# Substitutions in an antibody against the alkene monooxygenase gamma subunit

A site that mixes exposed nonpolar groups with charged ones poses a chemical problem: a binder must cover the greasy parts without taking water from a charge and leaving it unpaired. This site, on the gamma subunit of the oxygenase component of a bacterial alkene monooxygenase, set a loop bearing phenylalanine, valine and proline among arginines and aspartates. The binder was an antibody Fv.

Target sequence: MSLFPIVGRFVGDFVPHLVAVDTSDTIDQIAEKVAVHTVGRRLPPDPTATGYEVLLDGETLDGGATLEAIMTKREMLPLQWFDVRFKK

Starting antibody: VH: QVQLVQSGAEVKKPGASVKVSCKGSGYTFTSAIMHWVRQAPGQRLEWIGEIDPQYDWTYYNQKFKGRVTLTVDISASTAYMELSSLRSEDTAVYYCARIPKTPYSEYGLDVWGQGTLVTVSS VL: DVVMTQSPLSLPVTPGEPASISCRSSQSLDDDDVGILLNWYLQKPGQSPQLLIYGASNRFSGVPDRFSGSGSGTDFTLKISRVEAEDVGVYYCMQAVKLPFTFGQGTKVEIK

A model of the two together, with the target as the first chain:
């Protein structure tokens, strides 16, 4: 497991955040690490949401996959941009 | 240069709907969140809602409770605000304005449309 | 909703003299990730609002250095060091710390 910096932006927020994640984190865990910067702050919680979705280059990622598993399938440099949204 | 150009003035009767357009140019349309703000005569600015055009995600001021709908047409770089069940109190100038979502942005409504007067009278 | 309160609501000024506008919020506008989410706008007669100050104290691009903002928490000030004729209009503070965004009542600055 190792630290990896990302840029995370919650959909609807105008602020992208620098977030430290771990390469062993699941995509769902990364979503939570991004969401704490926005949900209940600039954006209200959504009581109808069933969780979060994470998008990389517009593509929804598997919430159960680890970051390291994603990294074996594609080039990923530090400060990779991830978008996060409420899952409906 | 970055510009937001709105549709022209509208005169409506109570109970009707109005749809105001806002065309962006000079920037990538999905790189900013579009906000809508109105100003009734002699009143303060009032926030209506926002749309994140990349994901078609909206949030509305509860004061407009089911009467407002925000949409975008990304291929036309145009945002729309529709307000239904119009009342005389809805007479106002309606503005679109953007906040860039890029890193190091100025975190403000940095570009505004010219405004669209909507008059609701019987 | 965050309530924004400006004073004064009317501010007649003599050209070349300073002006000061106060804005108070019902809750802190400090965000520990982002900084202070307080903006100032000027609406000149017959025009759309224009951004003057973001982050309480940062001048937006092209804004003259006679404009300055200060404050944190719930108490903010916009100052104009030497008012010029082109500065007339209505000044609004706005919070961007949470939705819905909310504006102050406006301060009308006019030449007396």
């Amino acid at each position: 497991m190792s630290l990896f910096p990302i840029v995370g932006r919650f959909v609807g927020d105008f602020v992208p955040h620098l977030v430290a994640v771990d390469t062993s984190d699941t995509i769902d865990q990364i979503a939570e690490k991004v969401a704490v910067h926005t949900v209940g702050r600039r954006l209200p919680p959504d009581p109808t949401a069933t969780g979060y979705e994470v998008l990389l280059d517009g593509e929804t990622l598997d919430g159960g996959a680890t970051l390291e598993a994603i990294m074996t399938k594609r080039e990923m440099l530090p400060l990779q941009w991830f978008d996060v949204r409420f899952k409906k | 240069q970055v510009q937001l150009v709105q549709s022209g003035a509208e005169v409506k009767k109570p109970g009707a709907s109005v749809k105001v357009s806002c065309k962006g140019s000079g920037y990538t349309f999905t790189s900013a969140i579009m906000h809508w703000v109105r100003q009734a005569p002699g009143q303060r600015l009032e926030w209506i809602g926002e749309i994140d055009p990349q994901y078609d995600w909206t949030y509305y001021n509860q004061k407009f409770k089911g009467r407002v709908t925000l949409t975008v047409d990304i291929s036309a770089s145009t945002a729309y605000m529709e307000l239904s069940s119009l009342r005389s109190e809805d007479t106002a100038v309606y503005y679109c304005a953007r906040i860039p979502k890029t890193p190091y942005s100025e975190y403000g409504l940095d570009v505004w449309g010219q405004g669209t007067l909507v008059t609701v009278s019987s | 909703d965050v309530v924004m309160t400006q004073s004064p609501l009317s501010l007649p000024v003599t050209p070349g003299e300073p002006a000061s506008i106060s804005c108070r919020s019902s809750q802190s506008l400090d965000d520990d990730d982002v900084g202070i989410l307080l903006n100032w706008y000027l609406q000149k007669p017959g025009q759309s609002p224009q951004l003057l100050i973001y982050g309480a104290s940062n001048r937006f691009s092209g804004v003259p250095d006679r404009f300055s903002g200060s404050g944190s928490g719930t108490d903010f000030t916009l100052k104009i060091s030497r008012v010029e004729a082109e500065d007339v209009g209505v000044y609004y503070c706005m919070q961007a710390v949470k939705l819905p965004f909310t504006f102050g009542q406006g301060t009308k600055v006019e030449i007396k």

All structures and binding changes described here were computed, and none was observed in an experiment. HC and LC mark the antibody's heavy and light chains, and residues without either label belong to the target. Numbering is sequential along each chain.

In the starting model, target F14 was surrounded by HC I33, HC I99, HC K101, HC Y107, LC L37 and LC F101. HC Y55 and HC W57 lay against target V11, and HC D52 paired with target R9. The acidic run of LC D31, LC D32 and LC D33 faced target R41 and R42. Each variant was built on and compared with the reference, meaning the best design so far, which at first was the starting antibody.

## Variant 1: HC Y55L and LC V34Y

For predicted binding to the target, HC Y55L with LC V34Y was highly detrimental. HC Y55 had rested against target V11, L55 and D83 and hydrogen-bonded to D83, while LC V34 had touched target V15. Leucine cannot make that hydrogen bond, and tyrosine needs much more room than valine. Either could have mattered, but the variant could not be placed reliably on the target, so its contacts were unknown. The starting antibody remained the reference.

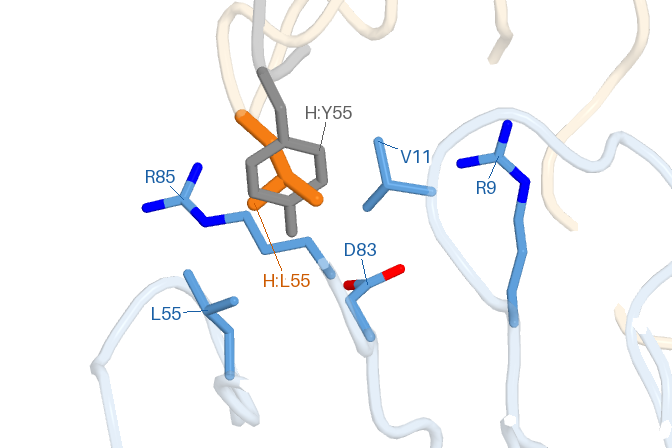
HC Y55L is shown near target R9, V11, L55, D83 and R85, with the old side chain gray, the new one orange and target residues blue. Dashes in these pictures mark polar contacts in a single prediction; only those that persist from model to model count as bonds in the text.

## Variant 2: HC D52W and HC Y107M

Introducing HC D52W and HC Y107M sharply lowered predicted binding. HC D52 had formed a salt bridge with target R9, touched V11 and hydrogen-bonded to the backbone of G12. HC Y107 had covered target F14 and V15. No dependable model of the new complex emerged. Replacing a small, paired charge with a bulky neutral ring was a plausible cause, though the loss of the tyrosine could also have contributed. Neither substitution was kept.

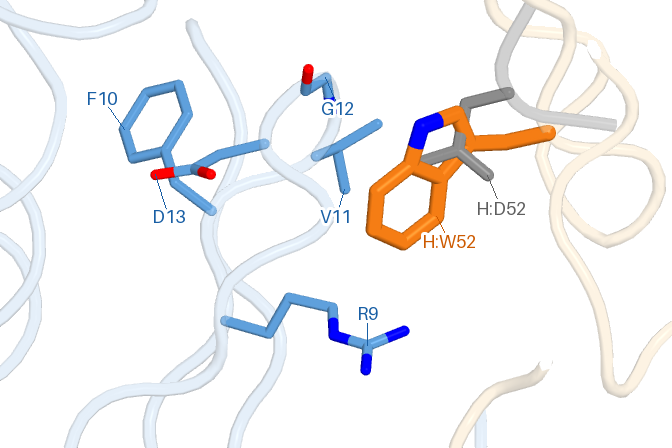
HC D52W is shown with target R9, F10, V11, G12 and D13.

## Variant 3: HC E50N and HC Y107F

Under HC E50N and HC Y107F, the computed affinity moved far downward. HC E50 had only grazed target G12, and asparagine found no lasting partner. HC F107 kept the tyrosine's contact with target V15 but lost F14. Elsewhere, HC P103 gained target V7, while HC I33 lost G12 and D13 and HC D52 lost V11. These scattered changes suggested that modest alterations in chemistry had shifted how the heavy chain sat. The reference was unchanged.

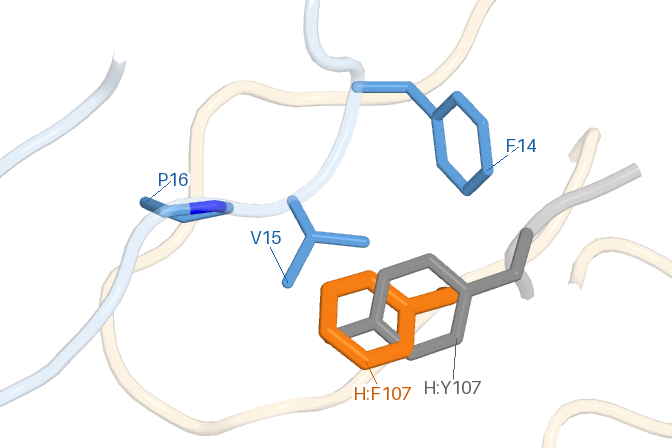
HC Y107F is shown beside target F14, V15 and P16.

## Variant 4: HC P103A and LC V97I

Where HC P103A and LC V97I were made, the predicted affinity fell. HC P103 had nestled against target P16 and W81, whereas alanine made no persistent contact. LC I97, like the valine before it, only skimmed target R41 and R42. Proline offers both a nonpolar surface and a restrained backbone, so its removal was the likelier cause, although it was not tested alone. The pair was dropped.

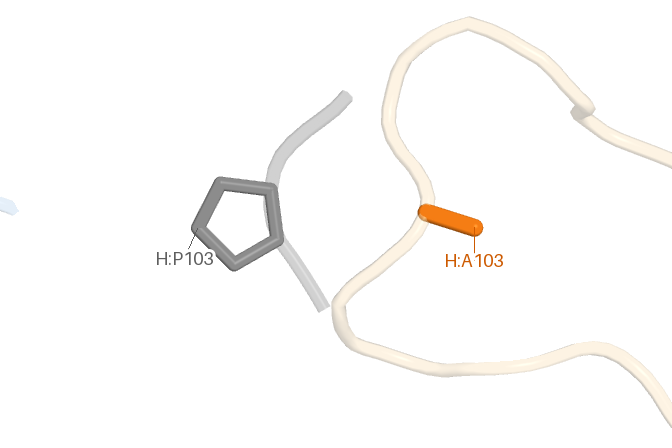
HC P103A is shown with the old binder laid onto the new pose and no target residue close enough to be drawn.

## Variant 5: LC D33N and LC L37I

LC D33N with LC L37I was strongly detrimental to modelled binding. LC N33 preserved the hydrogen bond to target H37 but lost the aspartate's salt bridge with R41 and its contact with H17. LC I37 still met target F14 but no longer reached R42. HC D52 also let go of target V11 and G12, and HC Y107 of V15. Similar size was apparently not enough where charge and branching helped engage the arginines. Neither substitution was carried forward.

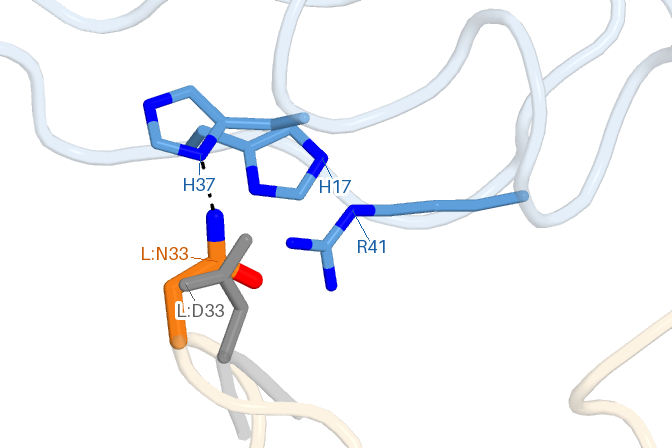
LC D33N is shown with target H17, H37 and R41.

## Variant 6: HC Y55F and LC L99Y

Introducing HC Y55F and LC L99Y greatly reduced predicted binding. Phenylalanine lacks the hydroxyl that HC Y55 could offer target D83. LC L99 had leaned on target L43 and shared a backbone hydrogen bond with R42, an arrangement that a larger side chain might disturb. The modelled complex was too uncertain to confirm either explanation, and the reference stood.

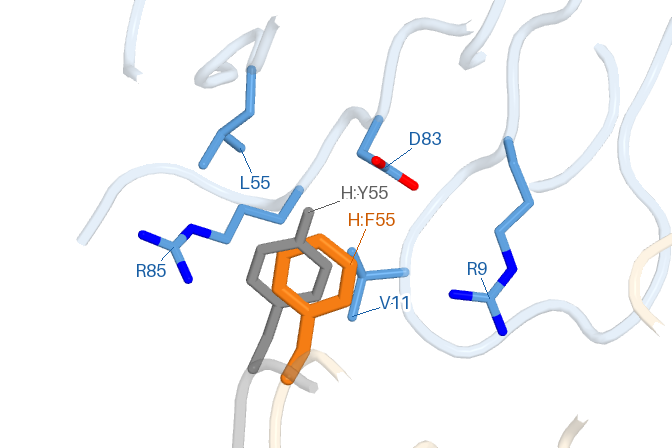
HC Y55F is shown among target R9, V11, L55, D83 and R85.

## Variant 7: HC Y55K and HC K101D

With HC Y55K and HC K101D, the computed affinity moved downward. Both new residues formed salt bridges, HC K55 with target D83 and HC D101 with target R9. However, the tyrosine's contacts with target V11 and L55 disappeared, as did that of HC K101 with F14. HC I33 also lost target G12, D13 and F14, although HC Y59 gained L43 and HC P103 gained V7 and L18. Charges must shed water to pair, so the new bridges may have repaid too little of the lost packing. The variant was set aside.

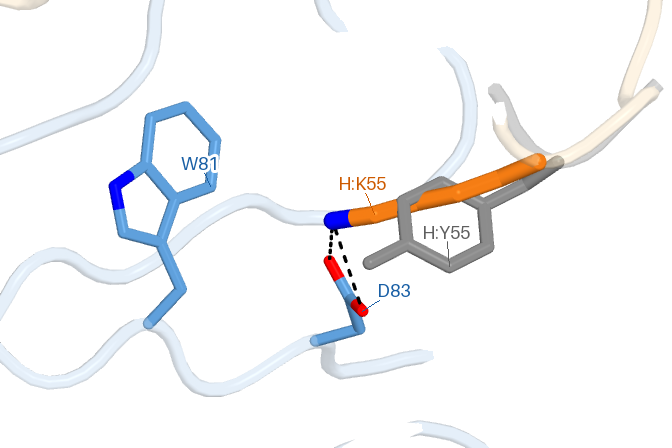
HC Y55K is shown near target W81 and D83, with the old binder laid onto the new pose.

## Variant 8: HC P100I and LC K98D

Where HC P100I and LC K98D were made, the predicted affinity dropped steeply. HC I100 brushed target F14 as lightly as proline had, and LC D98 lost the lysine's faint contact with target R41 and R42. Adding an acid near arginines thus produced no salt bridge. HC I33 lost target G12 and D13 and HC D52 lost V11, which hinted at an indirect effect on loop placement. The starting antibody remained the reference.

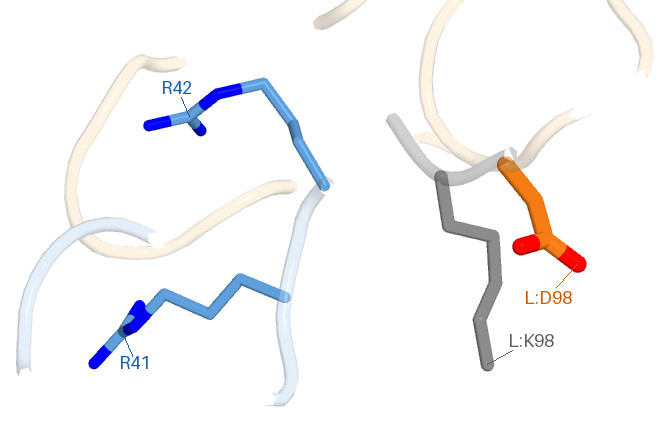
LC K98D is shown with target R41 and R42.

## Variant 9: HC A32D and LC K98Q

For computed binding, HC A32D with LC K98Q was very detrimental. Neither residue at HC position 32 engaged the target consistently, and LC Q98 stayed at the fringe of target R41 and R42, as lysine had. HC D52 lost its hydrogen bond to the target G12 backbone, but the contacts did not otherwise explain so large a decline. Both substitutions were discarded.

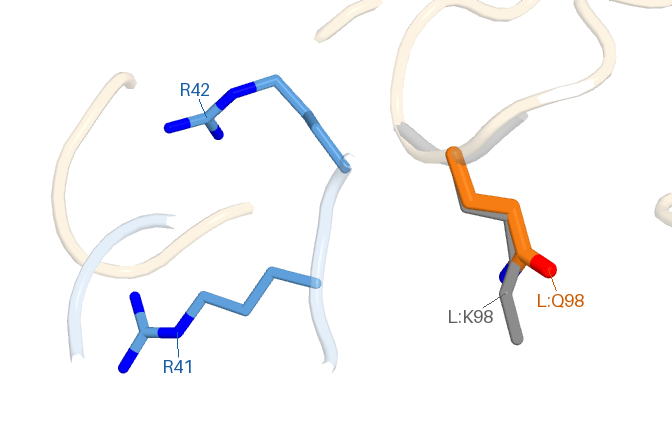
LC K98Q is shown with target R41 and R42.

## Variant 10: HC W57Y and LC V97L

Introducing HC W57Y and LC V97L lowered predicted binding. HC Y57 lay against target V11, G12 and L43 just as tryptophan had, and LC position 97 remained marginal to target R41 and R42. The smaller ring may have covered the patch less fully, but the unchanged contacts offered no clear explanation. The reference was retained.

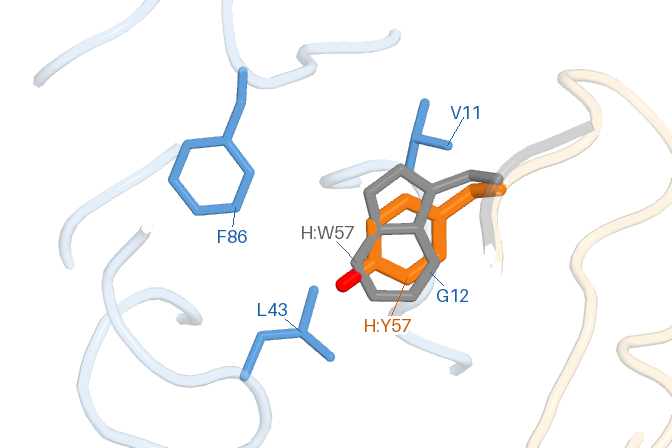
HC W57Y is shown against target V11, G12, L43 and F86.

## Variant 11: HC I33S and HC P100Y

Under HC I33S and HC P100Y, the modelled affinity moved sharply downward. HC I33 had spanned target G12, D13 and F14, and the small, polar serine held none of them. HC Y100 lost even the proline's glancing contact with F14, and HC D52 lost its hydrogen bond to target G12. Uncovering this stretch of the target loop probably contributed, although the two effects could not be separated. Neither substitution was kept.

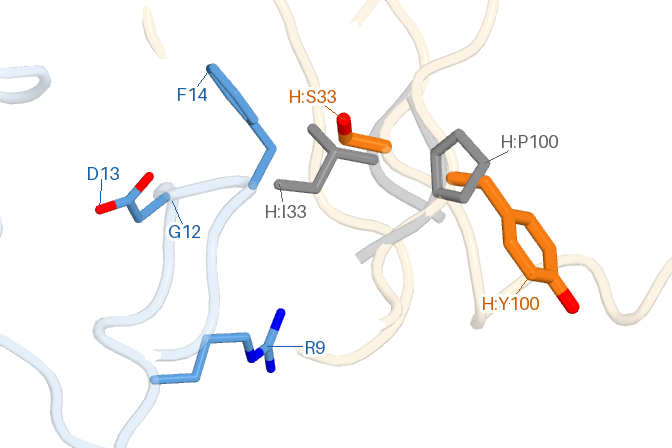
HC I33S and HC P100Y are shown with target R9, G12, D13 and F14.

## Variant 12: HC W57Y and HC Y107F

Where HC W57Y and HC Y107F were combined, the predicted affinity declined. HC Y57 again kept target V11, G12 and L43. HC F107 held target F14 and lost V15, the reverse of its behavior in variant 3. In both settings phenylalanine covered only part of what tyrosine had, suggesting that the hydroxyl helped position the ring. The reference did not change.

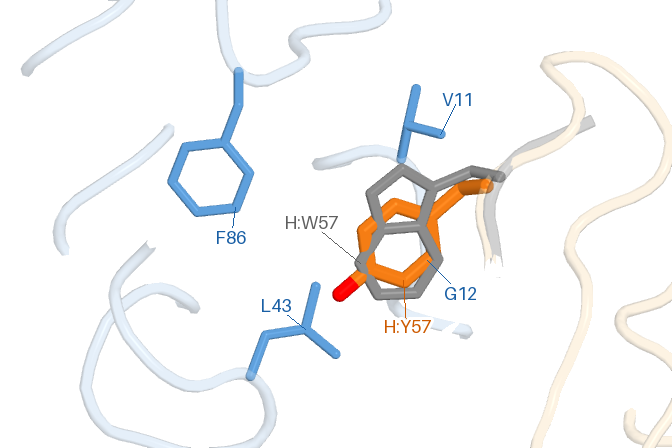
HC W57Y is shown with target V11, G12, L43 and F86.

## Variant 13: HC K101R and LC L99F

HC K101R with LC L99F was severely detrimental to predicted binding. HC K101 had touched target F14 and R9, with its positive charge close to that of R9. Arginine retained that charge in a larger group, while phenylalanine added bulk where LC L99 had met target L43. The variant had no trustworthy placement, as in variant 6, which also put a ring at LC position 99. That parallel cast suspicion on the ring without isolating it. The pair was dropped.

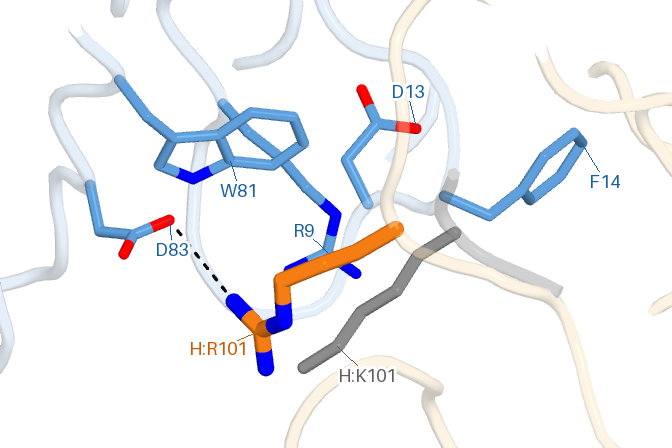
HC K101R is shown among target R9, D13, F14, W81 and D83.

## Variant 14: HC Q54K and HC P100K

Introducing HC Q54K and HC P100K raised predicted binding. HC Q54 had only grazed target R9 and D83, whereas HC K54 formed a salt bridge with D83. HC K100, like proline, made only slight contact with target F14. The bridge was the most visible explanation, though an effect of HC K100 could not be excluded. Unlike variant 7, this variant gave D83 a positive partner without sacrificing HC Y55. It became the reference, and both substitutions were carried forward.

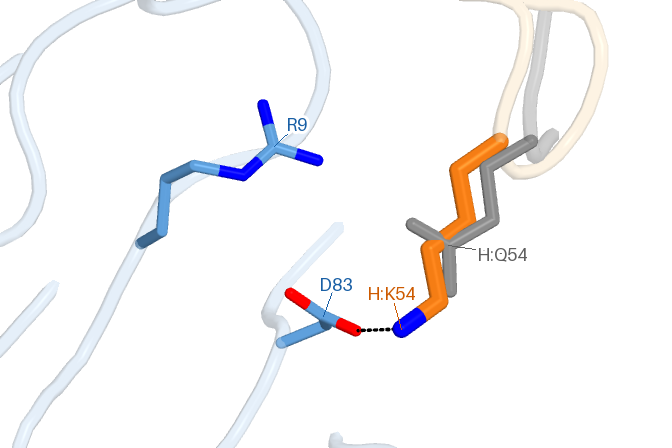
HC Q54K is shown with target R9 and D83.

## Variant 15: HC K101I and LC A96I

Under HC K101I and LC A96I, the computed affinity moved far above that of the new reference. In that reference, HC K101 had lain against the like-charged target R9 without a firm contact to F14. HC I101 kept R9 and also reached F14 and P16. LC I96 met target F14 as alanine had, but with a larger nonpolar side chain, and LC D32 regained the salt bridge to target R41 seen in the starting model. Relief of repulsion and a snugger enclosure of F14 were both plausible, and neither substitution could be credited alone. This variant became the reference.

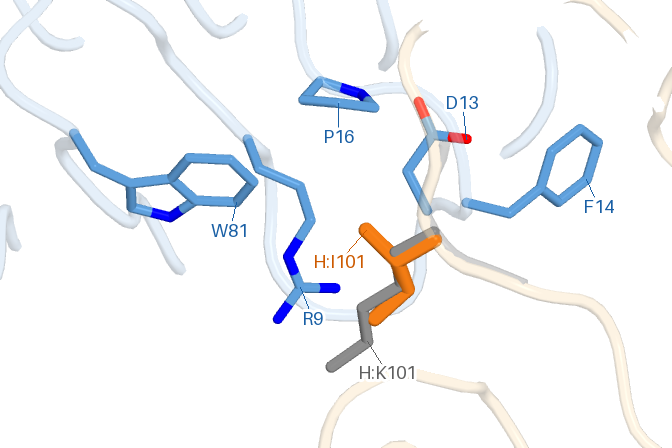
HC K101I is shown among target R9, D13, F14, P16 and W81.

## The resulting antibody

The best design overall was variant 15, carrying HC Q54K, HC P100K, HC K101I and LC A96I. It was predicted to bind far better than the starting antibody. Its interface was modelled with confidence and included a backbone hydrogen bond between HC T102 and target F14.

Its sequence: VH: QVQLVQSGAEVKKPGASVKVSCKGSGYTFTSAIMHWVRQAPGQRLEWIGEIDPKYDWTYYNQKFKGRVTLTVDISASTAYMELSSLRSEDTAVYYCARIKITPYSEYGLDVWGQGTLVTVSS VL: DVVMTQSPLSLPVTPGEPASISCRSSQSLDDDDVGILLNWYLQKPGQSPQLLIYGASNRFSGVPDRFSGSGSGTDFTLKISRVEAEDVGVYYCMQIVKLPFTFGQGTKVEIK

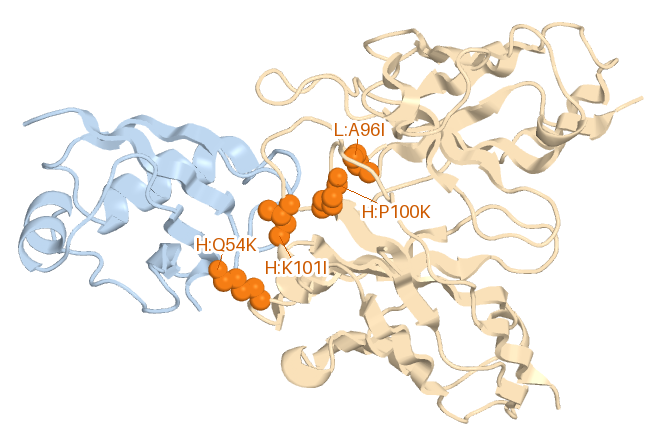
The whole final complex is shown with the target pale blue, the binder pale orange and the side chains that differ from the start as orange spheres.

## What this target wanted from a binder

The predictions favored a nonpolar enclosure for target F14, built from isoleucines at HC positions 33, 99 and 101 and LC position 96, together with HC Y107, LC L37 and LC F101. Beside it, they favored the large aromatics HC Y55 and HC W57 over target V11, and LC L99 against target L43, with its backbone bonded to R42.

Around that core, they favored complementary charges: HC D52 for target R9, HC K54 for target D83, and aspartates at LC positions 31 to 33 for target R41 and R42.

Because substitutions came in pairs, what to avoid was less certain. The predictions disfavored variants that shrank HC I33, HC W57 or HC P103, replaced HC Y55 or HC Y107, neutralized HC D52 or LC D33, or put a ring at LC position 99. Variants altering LC V97 or LC K98 also fared poorly, although those residues hardly met the target. Overall, the predictions favored adding salt bridges where existing packing could stay, and a nonpolar side chain over a charged one at HC position 101, between target R9 and F14.